Minibinder variants against MsrA

The target is peptide methionine sulfoxide reductase MsrA.

Target sequence: MSGERQSSKQEKATFGAGCFWHVEDAFLKEPGVISTQSGFMGGTTENPTYEEVCTGRTGHTEVVEVTYDPDKVTYDRLLDVFWSIHDPTQVNRQGPDIGVQYRSVIFYHNAEQQKLAEASRERIQKASSKPIATSIEPAGKFYRAEEYHQRYFEKTGRRCCGV

Starting binder: SKLREVERLYREAKRAIREGDYERAREAIREGYRLRMEMVIDYHHGADISESELKRIRVALERLVRRIR

Backbone model:
Amino acid sequence: MSGERQSSKQEKATFGAGCFWHVEDAFLKEPGVISTQSGFMGGTTENPTYEEVCTGRTGHTEVVEVTYDPDKVTYDRLLDVFWSIHDPTQVNRQGPDIGVQYRSVIFYHNAEQQKLAEASRERIQKASSKPIATSIEPAGKFYRAEEYHQRYFEKTGRRCCGV
Amino acid sequence: SKLREVERLYREAKRAIREGDYERAREAIREGYRLRMEMVIDYHHGADISESELKRIRVALERLVRRIR
């Protein structure tokens, strides 16, 4: 009788870079990413609804929690994706989306991630004429957003810029 | 258009609030926020949508959320 196969390695990385539909879609398409979940982190309100977060009064940030295979994609590669999809010089906003829920943030899950994130931010700062506003914080409790937010572009088949 | 649909949802939510039907108001507000998120994505991809318009929609929906009990 064959034995049970051991699960492949999985690690988590959590990023806020504005609207999580866009952020999730970018990470979901990265080779080595196993899955993504859109949600909220960093605030004080327990079990927040999307509408509550949208008021900007919960302290929560829209984030994507990325589950990845560290043998197929590195945390440094995920950081590169993170930097490529938003303007990290904006404070508590991304373009037309204003509020703490849209801030640029890296939530680290361990000391290695913190170290790599800090080094990565320094490299981006050296290439930028403006201060990098991205905060680097320990990951807290993740609150999954309602199901209709999850993998929105994948599930609907919709793309922006239609008509 | 998404803007016209958001405006329709805003009016529906206001009507629901006046009638005390807060669940119907919540549903309309949720859909309004969803469509606004789609408009933000369209904006990033070059659609003819202004930042001030997106801000105006956000403020309007936020005011409705404050009226729900």

All structures and binding outcomes here are computed predictions, not laboratory measurements.

Candidate 1. With p.Arg30Val and p.Val40Glu installed, the binder is predicted to be inferior to the start, which remains the running best. In the start, binder Arg30 forms a salt bridge with target Glu51, and binder Val40 rests against target Pro96 and Asp97. The variant cannot be placed reliably. Losing the bridge or putting an acid beside target Asp97 could each be responsible.

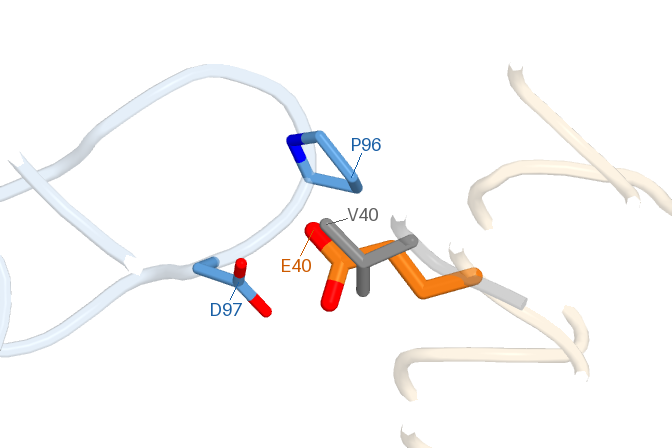
Binder p.Val40Glu with target Pro96 and Asp97, showing the old side chain in gray, the new in orange and target residues in blue. Throughout, dashed lines are the polar contacts of just the one model drawn; the text follows the consensus of the predictions, so the two can differ.

Candidate 2. Following p.Tyr33Phe and p.His44Tyr, predicted affinity increases over the running best. Binder Phe33 keeps the tyrosine's contacts with target Tyr50, Glu51 and Cys54, so the hydroxyl looks dispensable. Binder Tyr44 lies against target Pro96, which histidine only grazed. Aromatic rings pack well on proline, though neither change can be credited separately. Both are carried forward.

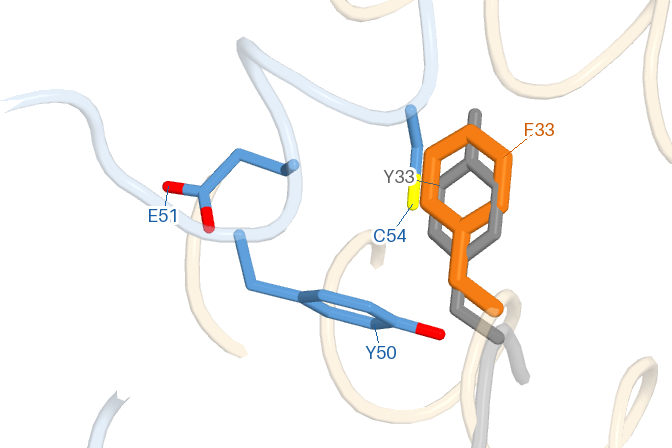
Binder p.Tyr33Phe with target Tyr50, Glu51 and Cys54.

Candidate 3. For the p.Arg26Asn variant, we'd expect weaker binding than the running best's. Both side chains only brush target Glu51, so direct contacts explain little. The arginine may offer longer-range attraction to that acid, and it stays.

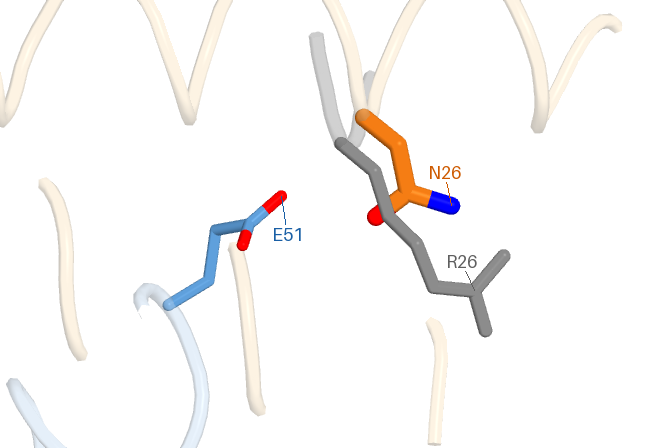
Binder p.Arg26Asn with target Glu51.

Candidate 4. Once p.Arg30Lys and p.Glu38Phe are introduced, modelled binding becomes far weaker, and no dependable pose emerges. In the running best, binder Glu38 hydrogen-bonds to target Tyr152 and pairs with target Arg158; phenylalanine can make neither polar bond. Lysine preserves the charge facing target Glu51, making position 38 the likelier, though unproven, cause. Neither change is kept.

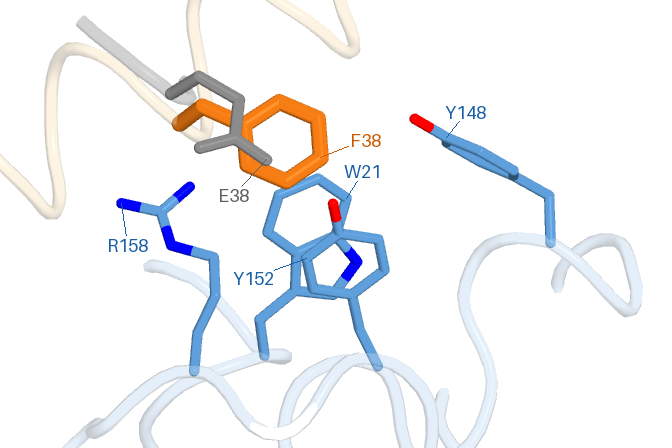
Binder p.Glu38Phe with target Trp21, Tyr148, Tyr152 and Arg158.

Candidate 5. Comment on p.His45Asn: seems to help predicted binding. Histidine only skims the target loop from Arg158 to Cys161, whereas asparagine hydrogen-bonds to the backbone of Arg159 and Cys161 there. Its short amide appears to suit the exposed main chain. Binder Tyr44 also gains a hydrogen bond to the backbone of target Gln94. This becomes the running best.

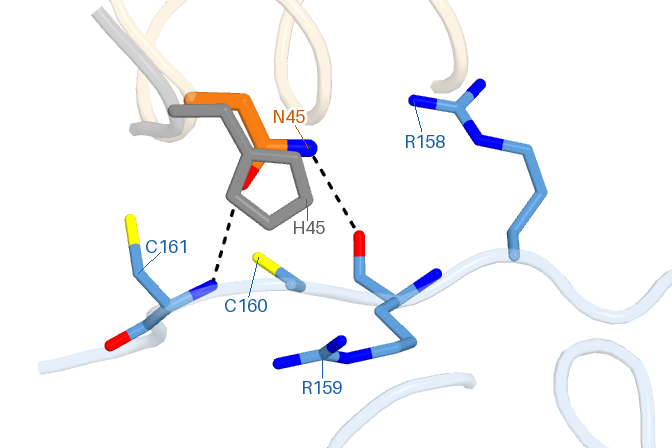
Binder p.His45Asn with target Arg158 through Cys161.

Candidate 6. What p.Glu38Gln and p.Asn45Trp do together is leave predicted binding about as it was. Binder Gln38 gives up the bonds to target Tyr152 and Arg158 but hydrogen-bonds to target Tyr148. Binder Trp45 retains the backbone bond to target Arg159, loses that to Cys161, and leans on target Arg159 and Gly162. Gains may offset losses. The running best is unchanged.

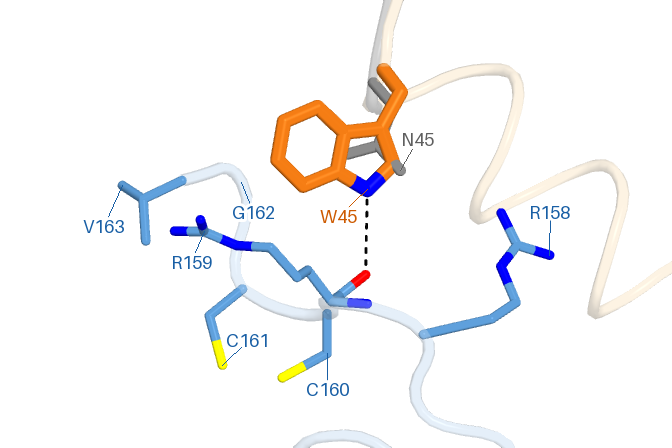
Binder p.Asn45Trp with target Arg158 through Val163.

Candidate 7. With p.Ile41Lys installed, the binder is expected to be far inferior. Binder Ile41 nestles among target Trp21, Phe153, Arg158 and Cys160. The variant's placement is uncertain, but burying a positive charge in this largely nonpolar patch, next to an arginine, is probably costly. Isoleucine stays.

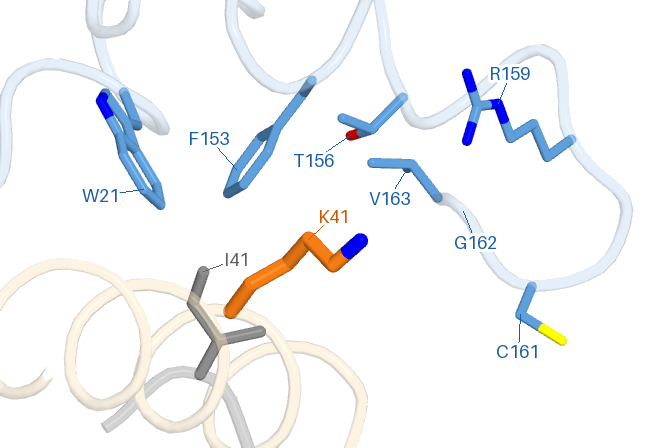
Binder p.Ile41Lys with target residues including Trp21 and Phe153.

Candidate 8. Following p.Asn45Gln, computed affinity decreases relative to the running best. Glutamine hydrogen-bonds to target Arg158 instead of the backbone of target Arg159 and Cys161, and binder Ile41 and Tyr44 lose touch with target Cys160. The amide is the same, so the extra length is the likely problem. The change is dropped.

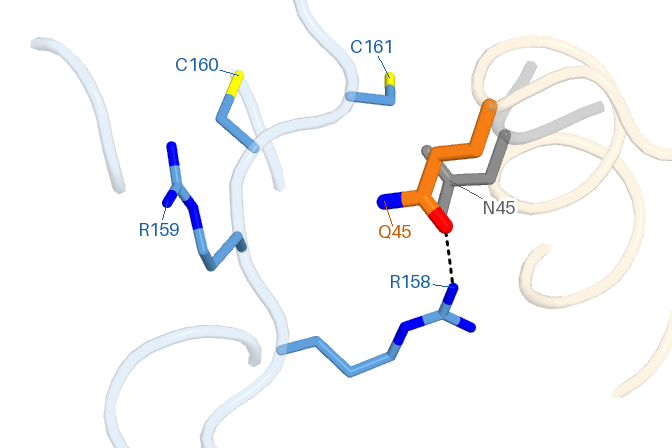
Binder p.Asn45Gln with target Arg158 through Cys161.

Candidate 9. For the p.Asn45Glu variant, we'd expect binding to be weaker than the running best's. Glutamate trades the backbone bonds for a salt bridge with target Arg158, while binder Arg34 loses its contacts with target Trp21 and Tyr152. A charge pair seems a poor substitute for holding the loop's main chain, and asparagine is retained.

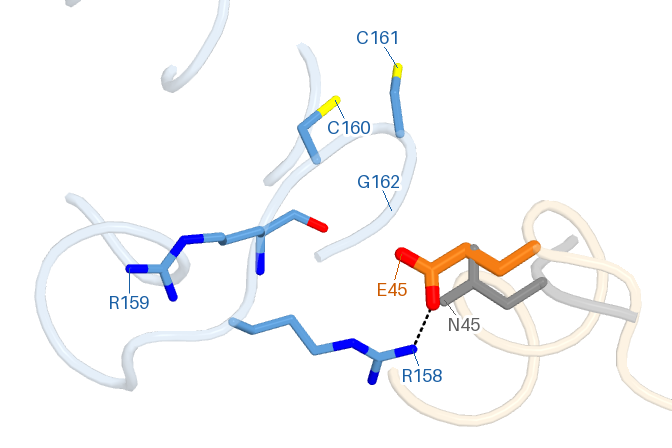
Binder p.Asn45Glu with target Arg158 through Gly162.

Candidate 10. Once p.Arg58Leu and p.Arg66Leu are introduced in its third helix, the binder is predicted to bind more tightly. Binder Leu58 settles against target Asp97 and Ile98, where arginine hardly reached Ile98. Binder Leu66 keeps contact with target Arg57, without the like charge, and adds target Thr55. Better packing and less repulsion may both contribute. The pair is carried forward.

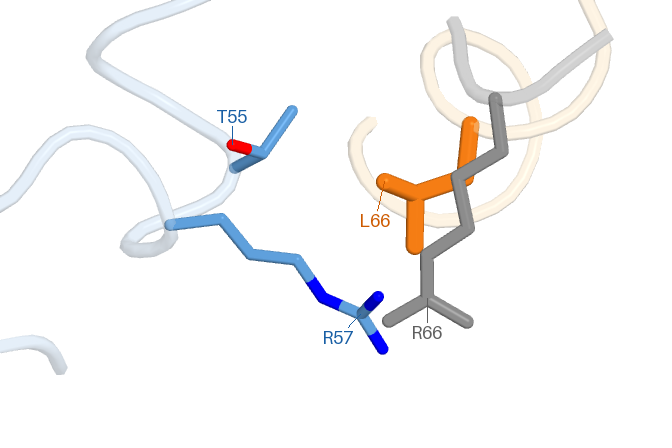
Binder p.Arg66Leu with target Thr55 and Arg57.

Candidate 11. Comment on p.Lys55Leu: seems not to matter for predicted binding. Leucine removes a positive charge near target Arg93 and still meets target Ile98, but loses the lysine's contact with target Pro96. These effects may cancel. Lysine stays.

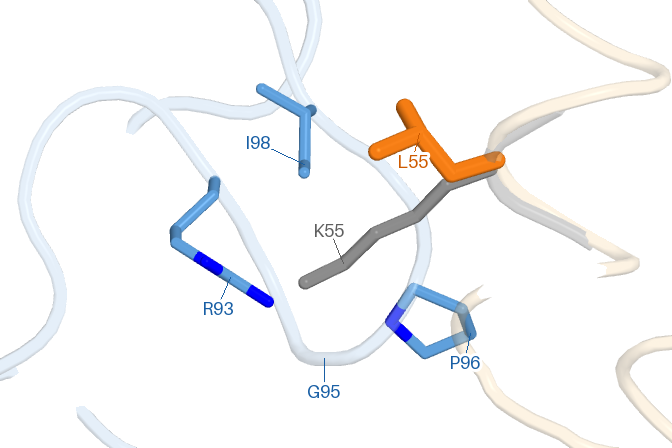
Binder p.Lys55Leu with target Arg93, Gly95, Pro96 and Ile98.

Candidate 12. What p.Arg36His does, basically, is reduce modelled binding sharply. Binder Arg36 hydrogen-bonds to the backbone of target Pro96 and forms a salt bridge with target Asp97. Histidine, shorter and mostly neutral, scarcely reaches that aspartate. Losing both bonds probably explains the drop, and the change is discarded.

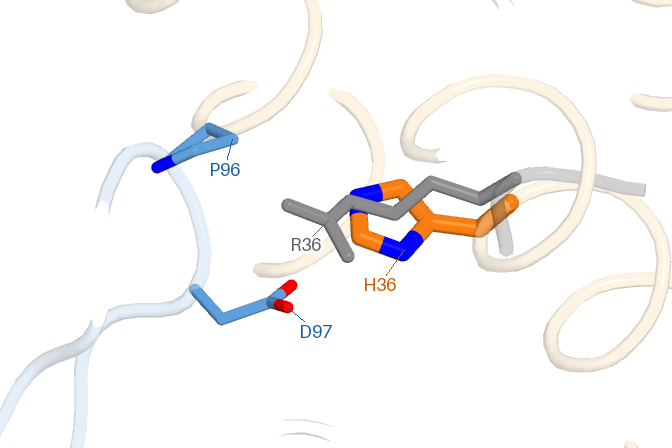
Binder p.Arg36His with target Pro96 and Asp97.

Candidate 13. With p.Glu53Leu and p.Lys55Tyr installed, the prediction is a far inferior binder. Binder position 53 has no consistent target contact in either form. Binder Tyr55 exchanges packing against target Pro96 and Ile98 for a hydrogen bond to that proline's backbone, and binder Glu62 loses target Cys54. These contacts do not readily explain so large a drop. Neither change is kept.

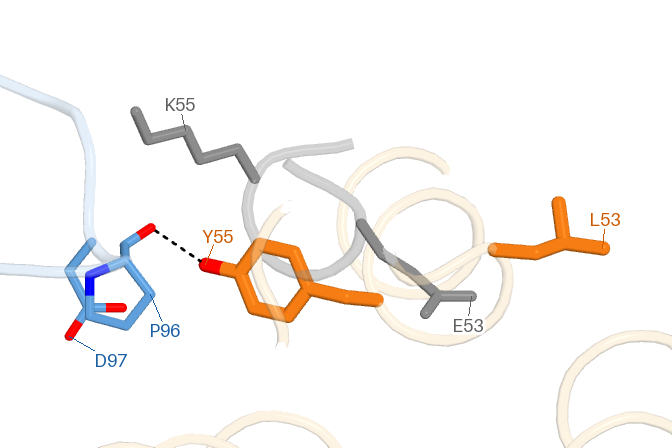
Binder p.Lys55Tyr and p.Glu53Leu with target Pro96 and Asp97, the old binder laid onto the new pose.

Candidate 14. Following p.Arg36Trp, predicted affinity falls far below the running best's. Tryptophan makes only glancing contact with target Pro96, Asp97 and Tyr102. Bulk apparently cannot replace the hydrogen bond and salt bridge of the arginine, which is retained.

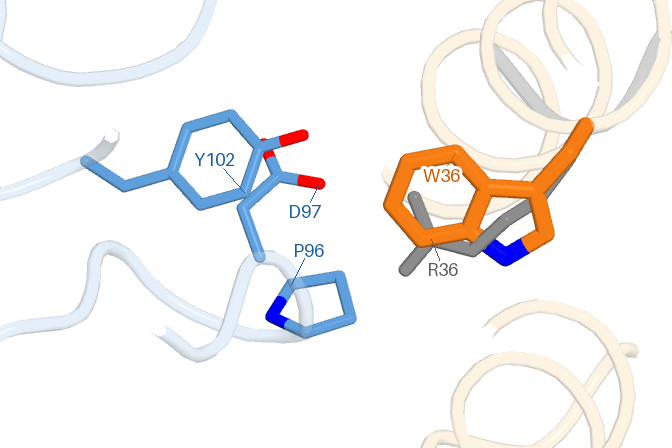
Binder p.Arg36Trp with target Pro96, Asp97 and Tyr102.

Candidate 15. For the variant with p.Tyr44Val and p.Glu62Gln, we'd expect much weaker binding, and its pose is unreliable. In the running best, binder Tyr44 spans target Pro96, Cys160 and Cys161, while binder Glu62 lies against target Cys54 and Thr55. Valine is probably too short to link the two target loops, although its effect is not isolated. Both changes are dropped.

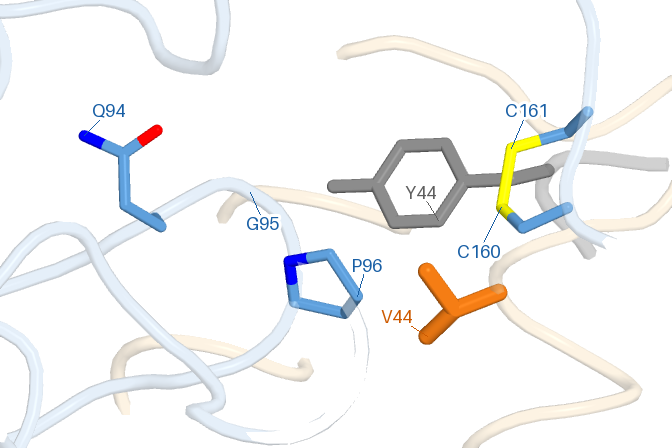
Binder p.Tyr44Val, laid onto the earlier design's pose, with target residues including Pro96, Cys160 and Cys161.

Candidate 16. Once p.Glu62Ala is introduced, computed binding becomes tighter. Alanine has less contact with target Cys54 and Thr55 than glutamate had, while binder Tyr44 gains target Gly162 and binder Glu51 gains target Gly95. One possibility is that pressing a carboxylate against an uncharged patch costs more than its packing returns. This becomes the running best.

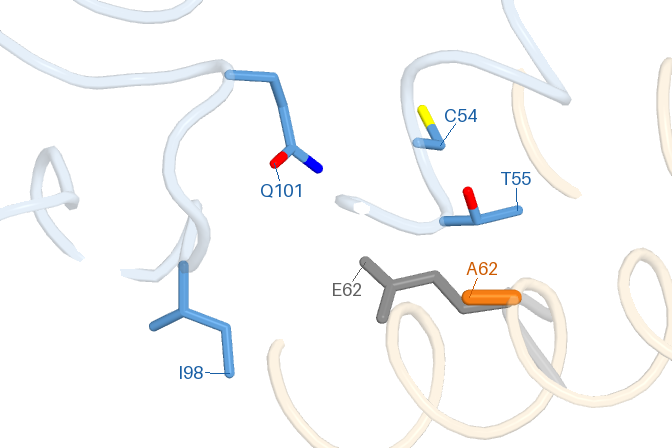
Binder p.Glu62Ala with target Cys54, Thr55, Ile98 and Gln101.

Candidate 17. Comment on p.Tyr44Pro with p.Leu66Arg: seems to hurt predicted binding badly. Binder Pro44 holds none of the tyrosine's contacts with target Pro96, Cys160 and Gly162, and binder Asn45 loses its bond to target Arg159, perhaps because proline distorts the helix. Binder Arg66 restores the like charge beside target Arg57. Either change could contribute, and neither is kept.

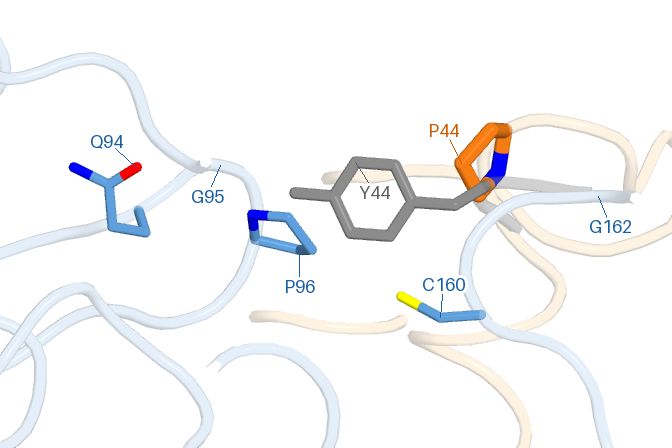
Binder p.Tyr44Pro with target residues including Pro96, Cys160 and Gly162.

Candidate 18. What p.Arg36Met is predicted to do is greatly reduce binding. No trustworthy pose results. Methionine is long and flexible but cannot reproduce the arginine's bonds to target Pro96 and Asp97, suggesting that the charged head group is what counts. Arginine stays.

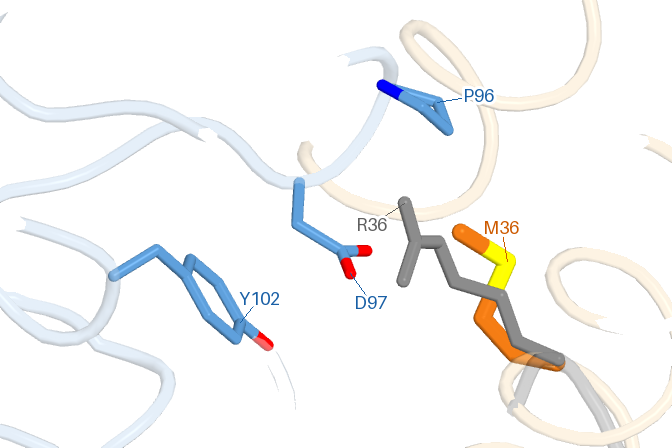
Binder p.Arg36Met, laid onto the earlier design's pose, with target Pro96, Asp97 and Tyr102.

The overall best is candidate 16, which has a confidently modelled interface and is predicted to bind far better than the start. It carries p.Tyr33Phe, p.His44Tyr, p.His45Asn, p.Arg58Leu, p.Glu62Ala and p.Arg66Leu.

Final sequence: SKLREVERLYREAKRAIREGDYERAREAIREGFRLRMEMVIDYYNGADISESELKRILVALARLVLRIR

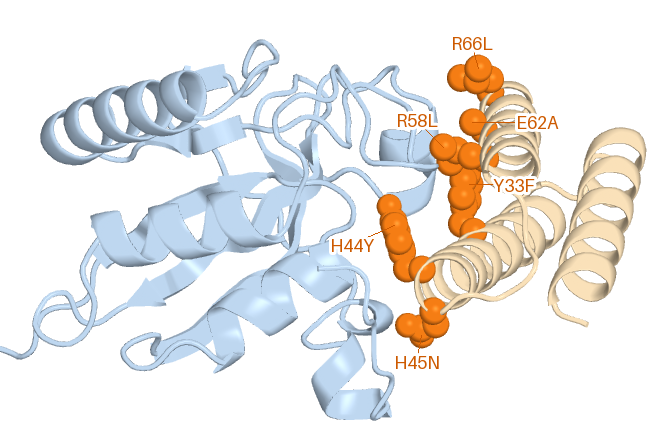
The final complex, with the target pale blue, the binder pale orange and side chains that differ from the start as orange spheres.

The predictions favor an interface carried by the binder's second helix. They most clearly support arginine at position 36, bonding to target Pro96 and Asp97, where histidine, tryptophan and methionine all fare far worse. At binder position 41 they prefer nonpolar isoleucine to lysine against target Trp21 and Phe153. At binder position 45 they favor a side chain that bonds to the target's loop backbone, as asparagine does, over glutamine or glutamate engaging target Arg158.

Paired changes give more tentative support to aromatic rings at binder positions 33 and 44, a positive charge at 30, valine at 40, and a hydrogen-bonding side chain at 38. On the binder's third helix, the predictions favor alanine at 62 and leucines at 58 and 66 together. They argue against proline or valine at binder position 44 and against like charges facing target Arg57 or Asp97, although removing the one near target Arg93 brings no predicted gain.